# Shaping a minibinder against Protein P54

The target is the NlpC/P60 domain of Protein P54 from Enterococcus faecium.

Target sequence: SVNGAAIVAEAYKYIGTPYVWGGKDPSGFDCSGFTRYVYLQVTGRDIGGWTVPQESAGTKISVSQAKAGDLLFWGSAGGTYHVAISLGGGQYIHAPQPGENVKVGSVQWYTPDFAVSM

Starting binder sequence: HVSPRNRRMIRLLRRILRRANLSPAARRMARELIRVLRRGPRPDRRTRRRPGTPEGRAALKAYWMLRQLYKSAAEEDKPAFDAVHDEMMAP

Backbone model:
């Protein structure tokens, strides 16, 4: 299994990085470009270029079971449209949308539909 | 009623559904995006920044779906999704 603390530590390096449509590296990220990049740095594994293939990077679990480093998904399996890295405790880090930067978010504002245990 | 901007985006997405060779998953997402746009607000920046409201969540969902459709699309189809994106992002 993946070292969740290492994933979180890597993800935090990119707080403040601008959101860029289609972005996939530290010059700018979109949601799945951010998760892909973090997982590449820590594990060398390419988890996929967009949200749907990333669903298969691990084992599907409920949001309440997500630990630090796990992936959180919005949308139904096979049709997900957003992904974030869990920090545990109902918090996550993500690249949200244009005009914003990589930042911490909360499940209270927009609850993910499921998680993937990494 | 559907806003003029949402109506234009829906028209563009319907054209993509007719002309592009989308995967079954992408086709389902494109159809769902049409439904979200038909029922929801214009997904402008102001609305998308309020995820604590139902309108903000619908607007964000619309934006996020379009992004994933773009990322999943074949290179020859990306300009059609760029057109939808331009419509969505206009001030």
């Amino acid at each position: 299994s993946v070292n969740g603390a290492a994933i979180v530590a890597e993800a935090y390096k990119y707080i403040g990085t601008p959101y860029v449509w289609g972005g996939k590296d530290p010059s700018g990220f979109d949601c799945s470009g951010f998760t892909r990049y973090v997982y590449l740095q820590v594990t060398g594994r390419d988890i996929g270029g967009w949200t749907v293939p990333q669903e298969s990077a691990g084992t599907k679990i409920s949001v309440s079971q997500a630990k630090a480093g796990d992936l959180l998904f919005w949308g139904s399996a096979g049709g997900t449209y957003h992904v974030a890295i869990s920090l545990g405790g109902g918090q996550y880090i993500h690249a949200p949308q244009p005009g914003e930067n990589v930042k911490v978010g909360s499940v209270q504002w927009y609850t993910p539909d499921f998680a993937v245990s990494m | 009623h559907v806003s003029p901007r949402n109506r234009r985006m829906i028209r563009l997405l319907r054209r993509i559904l007719r002309r592009a060779n989308l995967s079954p998953a992408a086709r389902r997402m494109a159809r769902e995006l049409i439904r979200v746009l038909r029922r929801g607000p214009r997904p402008d920046r102001r609305t998308r920044r309020r995820p604590g409201t139902p309108e903000g969540r619908a607007a964000l969902k619309a934006y996020w779906m379009l992004r994933q459709l773009y990322k999943s699309a074949a290179e020859e189809d990306k300009p059609a999704f760029d057109a939808v994106h331009d419509e969505m992002m206009a001030p």

All structures and binding changes here come from a computational model, not from measurement.

## Helix 4 and its neighbours

Round 1 makes M29L in binder helix 2 and R57W in helix 4, and the prediction is that they weaken binding. L29 packs against target Y81 instead of G79, while W57 keeps target Y110 and adds W74. Elsewhere, binder W64 loses target Y110, so the bulky W57 may crowd that patch, though neither substitution is tested alone. The starting design stays.

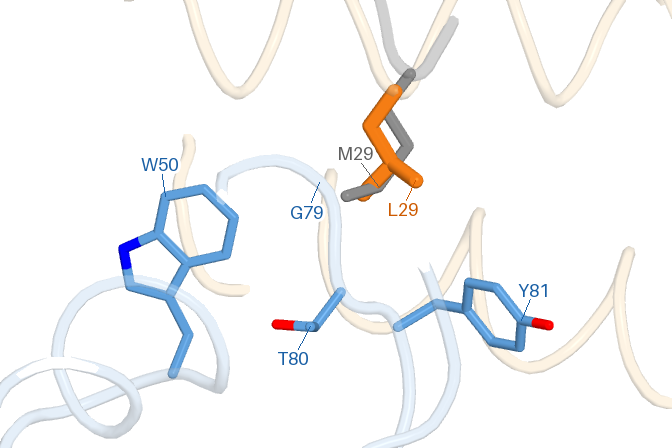
M29L, with the old side chain gray, the new one orange, and target W50, G79, T80 and Y81 blue. Each close-up shows one of several predicted models, with close polar atoms joined by dashes; only those that persist from model to model count as bonds in the text.

Round 2's R49N, K61D and L66I variant, set against the starting design, is predicted to bind far more weakly. Originally, binder K61 lies against target Y81, L66 lies against target W21, and R49 in helix 3 grazes the target's Q97–E100 loop. The variant cannot be placed reliably, so its contacts offer no explanation.

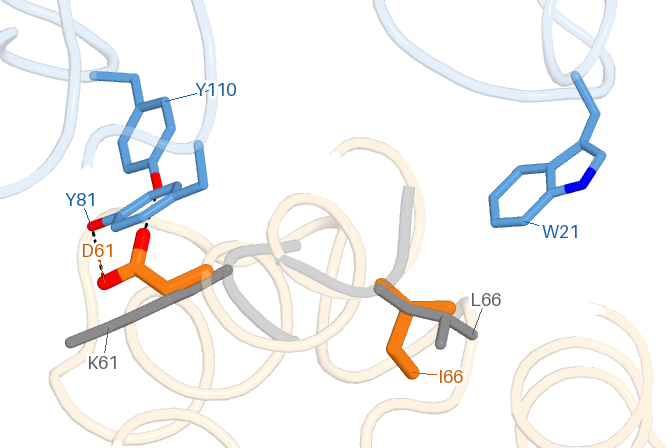
K61D and L66I, with target W21, Y81 and Y110.

In round 3, R49N, Y63L and S72M leave the binder's modelled hold far looser. Binder Y63 normally hydrogen-bonds to target Y19 and nestles against W21 and P98, while the small S72 meets target W50. Losing the ring or enlarging the serine could spoil that fit, but no dependable structure emerges to show it.

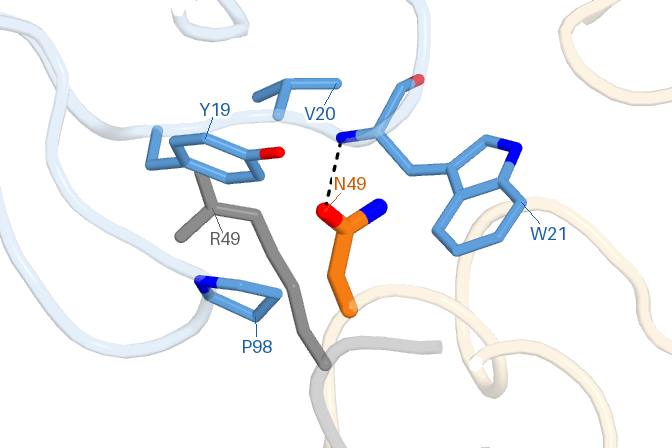
R49N near target Y19, W21 and P98, with the old binder laid onto the new pose.

Round 4 builds R49T, M65L and H85L into the starting design, giving a weaker predicted binder. T49 now rests against target E100, and the leucines keep their predecessors' partners, target Y81 and W21. However, binder L66 loses target W21, Y63 stops packing against target Y19, and Q68 loses its hydrogen bond to the target's T51 backbone. Helix 4 may sit less snugly, and the variant is dropped.

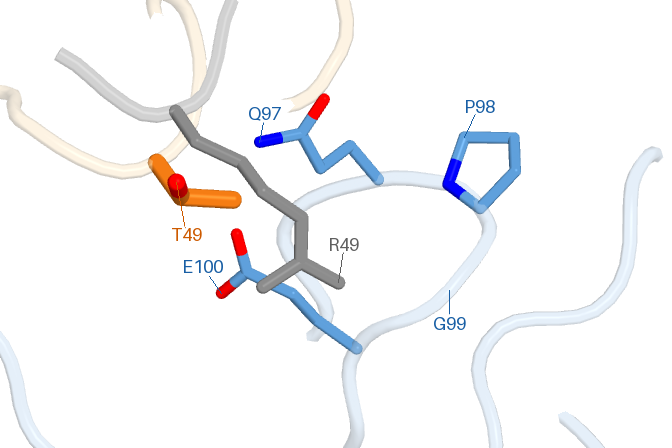
R49T beside target Q97, P98, G99 and E100.

Round 5 tries Y63F and R67H in helix 4, which are expected to strengthen binding. F63 gives up the hydrogen bond to target Y19 but keeps its ring packing and adds Q97. Like the arginine, H67 touches target W21 and D30, and it also hydrogen-bonds to Y19, D30 and the G22 backbone. Binder W64 gains a hydrogen bond to target H82. A more compact residue at 67 may suit this site, but the credit belongs to the pair, and both enter the best design so far.

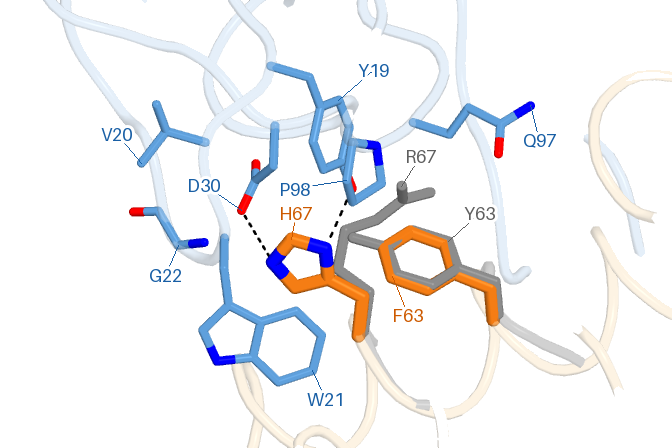
Y63F and R67H among target Y19, W21, G22, D30, Q97 and P98.

## Around target Q97 and Y110

Round 6's P51Y variant, compared with the best design so far, is predicted to bind about equally well. The binder's loop proline only brushes target W109 and Y110, whereas tyrosine hydrogen-bonds to target E100. Losses elsewhere, including binder M89's contact with target P98, may cancel the gain. P51 stays.

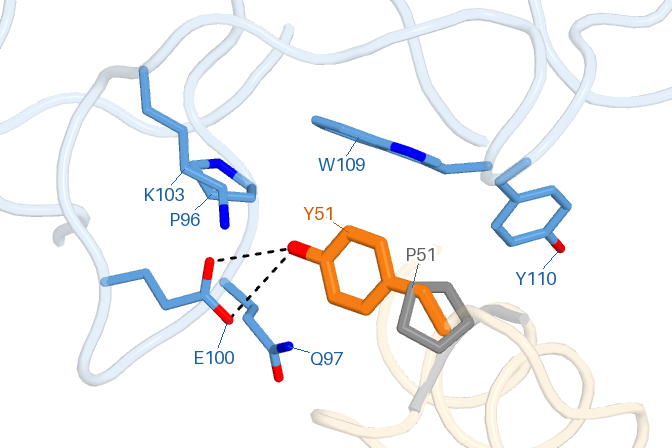
P51Y with target Q97, E100, W109 and Y110.

In round 7, L60F makes the computed grip far looser. Leucine on helix 4 fits against both target Q97 and Y110, but phenylalanine keeps only Q97. Binder R48, R57 and W64 also lose hydrogen bonds, suggesting that the larger, rigid ring disturbs the surrounding interface. L60 is kept.

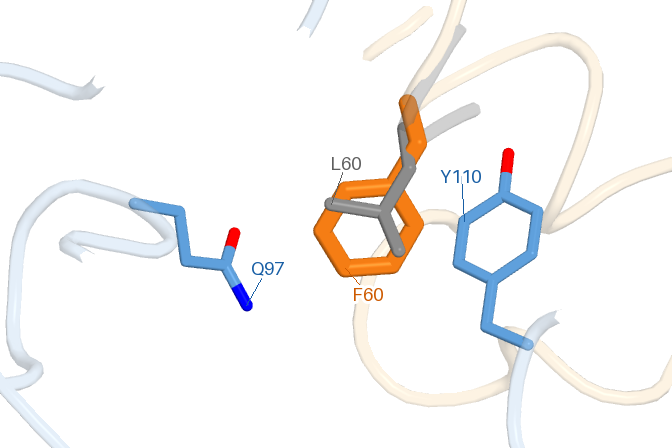
L60F with target Q97 and Y110.

## Helices 4 and 5 along the target's aromatic residues

Round 8 builds D82M from the best design so far, and predicted binding is about the same. In helix 5, the aspartate hydrogen-bonds to target W21, whereas methionine packs against it. Tryptophan offers both an NH donor and a broad nonpolar face, so one interaction plausibly replaces the other. D82 stays.

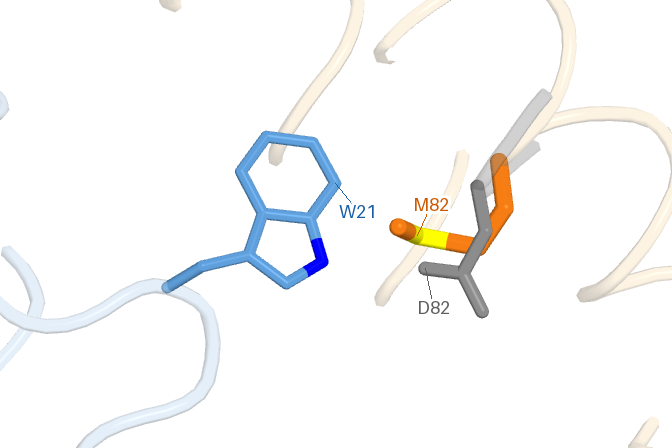
D82M beside target W21.

Round 9 tries D82V, and the expectation is weaker binding. The short, branched valine makes no lasting target contact, so nothing replaces the bond to W21. Binder R57, W64 and Q68 lose hydrogen bonds too, and the substitution is discarded.

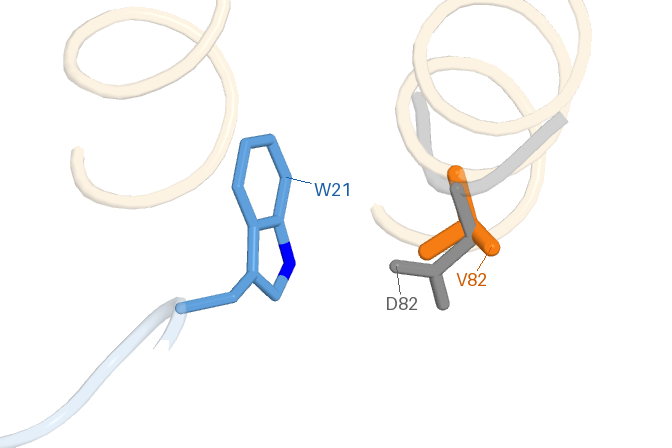
D82V beside target W21.

Round 10's Q68V variant, set against the best design so far, is a roughly equivalent binder in the model. Valine keeps the glutamine's packing against target W50 and Y81 but loses its contact and hydrogen bonding with T51. Packing may therefore matter more than polarity at this helix 4 position. Q68 remains.

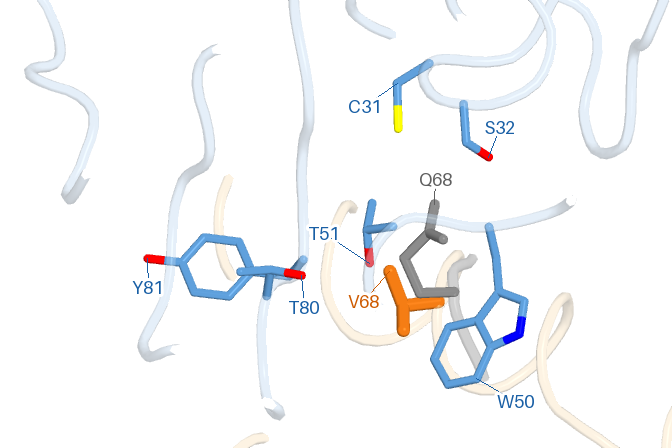
Q68V with target S32, W50, T51 and Y81.

In round 11, W64V, H67N and S72V leave the predicted hold far looser. Binder W64 ordinarily sits among target W74, Y81, H82 and Y110, hydrogen-bonding to H82 and the P96 backbone. Valine can neither span that site nor make those side-chain bonds. W64V is thus a natural suspect, but the binder residues facing target D30 and W50 change too, and the model finds no convincing placement. None is kept.

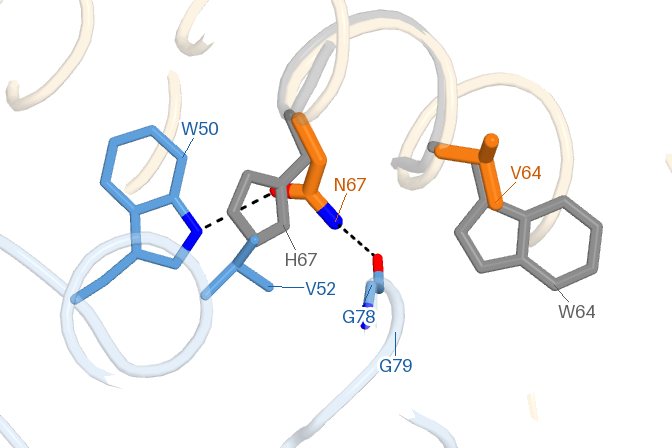
W64V and H67N with target W50, V52, G78 and G79, the old binder laid onto the new pose.

Round 12 puts D82R into the best design so far, yielding a slightly weaker predicted binder. Arginine only skims target W21, while binder W64 and H67 lose hydrogen bonds to target H82 and Y19, respectively. Together with methionine and valine, this suggests that position 82 benefits from steady contact with W21, polar or nonpolar. D82 again stays.

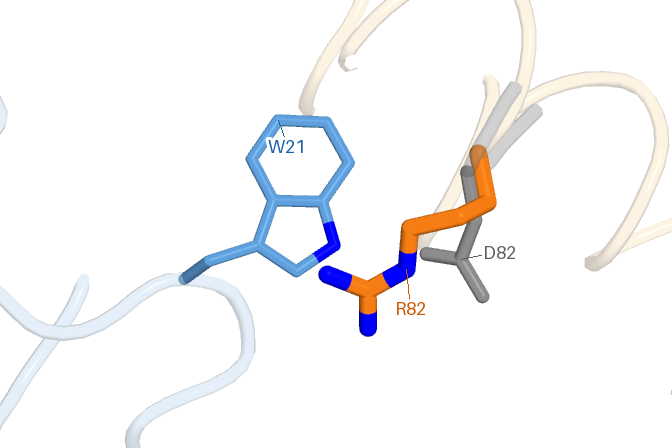
D82R beside target W21.

## The target loops around D30 and W50

Round 13 combines R50Q, F63Y and K71D, and the prediction is stronger binding. Binder loop position 50 has no stable target contact before or after, and the restored Y63 lies against target Y19, W21 and P98. On helix 4, D71 trades the lysine's salt bridge with target D30 for one with K24, keeping a hydrogen bond to S32. Binder A25 and M29 also settle against target W50. These gains may outweigh the like charge of target D30 near D71, though no substitution is isolated. All three carry forward.

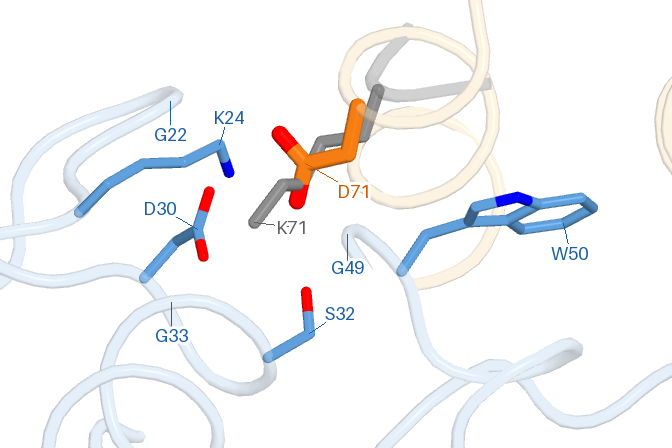
K71D with target K24, D30, S32 and W50.

Round 14's A26Y variant, compared with this new best design so far, is computed to bind far more weakly. Alanine in helix 2 scarcely reaches target W50, and the much larger tyrosine merely grazes W50, V52 and G78. Binder A25 and M29 both lose W50, so the ring probably displaces the helix. A26 stays.

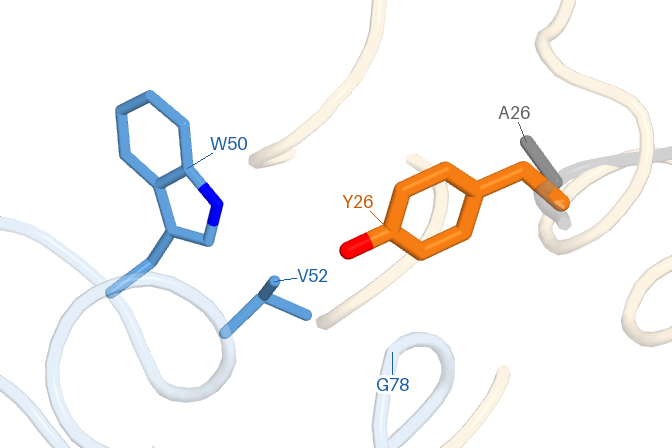
A26Y near target W50, V52 and G78, with the old binder laid onto the new pose.

In round 15, H67V tightens the binder's modelled hold. Valine keeps the packing against target W21 and D30 but gives up the histidine's hydrogen bonds to Y19 and D30. The contacts alone do not explain the gain. Perhaps a small nonpolar side chain fits here without the cost of stripping water from a polar one. V67 is kept.

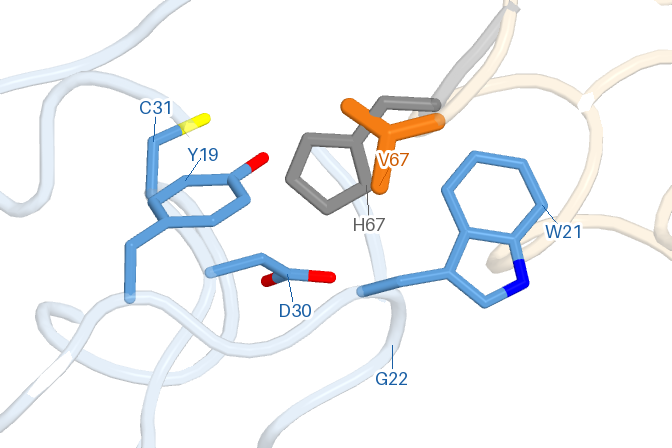
H67V among target Y19, W21, G22 and D30.

## The interface as a whole

The best design overall differs from the start by R50Q, R67V and K71D, and is predicted to bind far more strongly, with a confidently modelled interface.

Final binder sequence: HVSPRNRRMIRLLRRILRRANLSPAARRMARELIRVLRRGPRPDRRTRRQPGTPEGRAALKAYWMLVQLYDSAAEEDKPAFDAVHDEMMAP

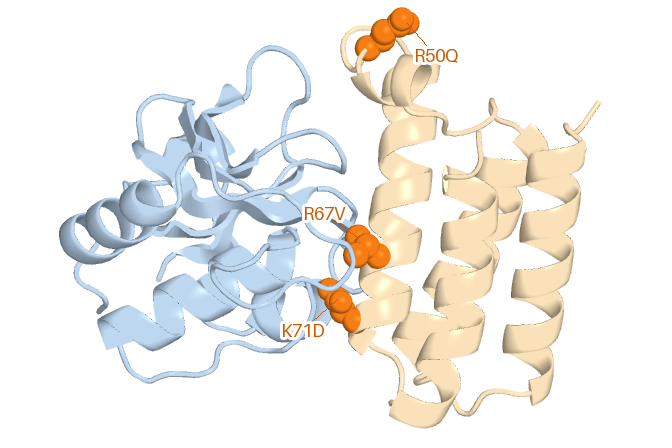
The final complex, with the target pale blue, the binder pale orange and side chains that differ from the start as orange spheres.

The predictions favor an interface carried by binder helix 4 against the target's aromatic residues. They favor leucine at 60 against target Q97 and Y110, and valine over histidine at 67 against target W21 and D30. Evidence from combined substitutions also points to tryptophan at 64 among target W74, Y81, H82 and Y110, an aromatic ring at 63 beside target Y19 and W21, and aspartate at 71 near target K24 and S32.

Binder position 68 accepts glutamine or valine, both packing against target W50 and Y81. Position 82 does best with a side chain that engages target W21, as aspartate and methionine do.

The predictions argue against bulky rings at binder positions 26 and 60, and against valine or, mildly, arginine at 82. Combinations that remove the ring at 63 or 64 fare very poorly, as does R49N with K61D and L66I. Extra hydrogen bonds do not reliably improve predicted binding, so judge each substitution also by what happens to its neighbours' contacts.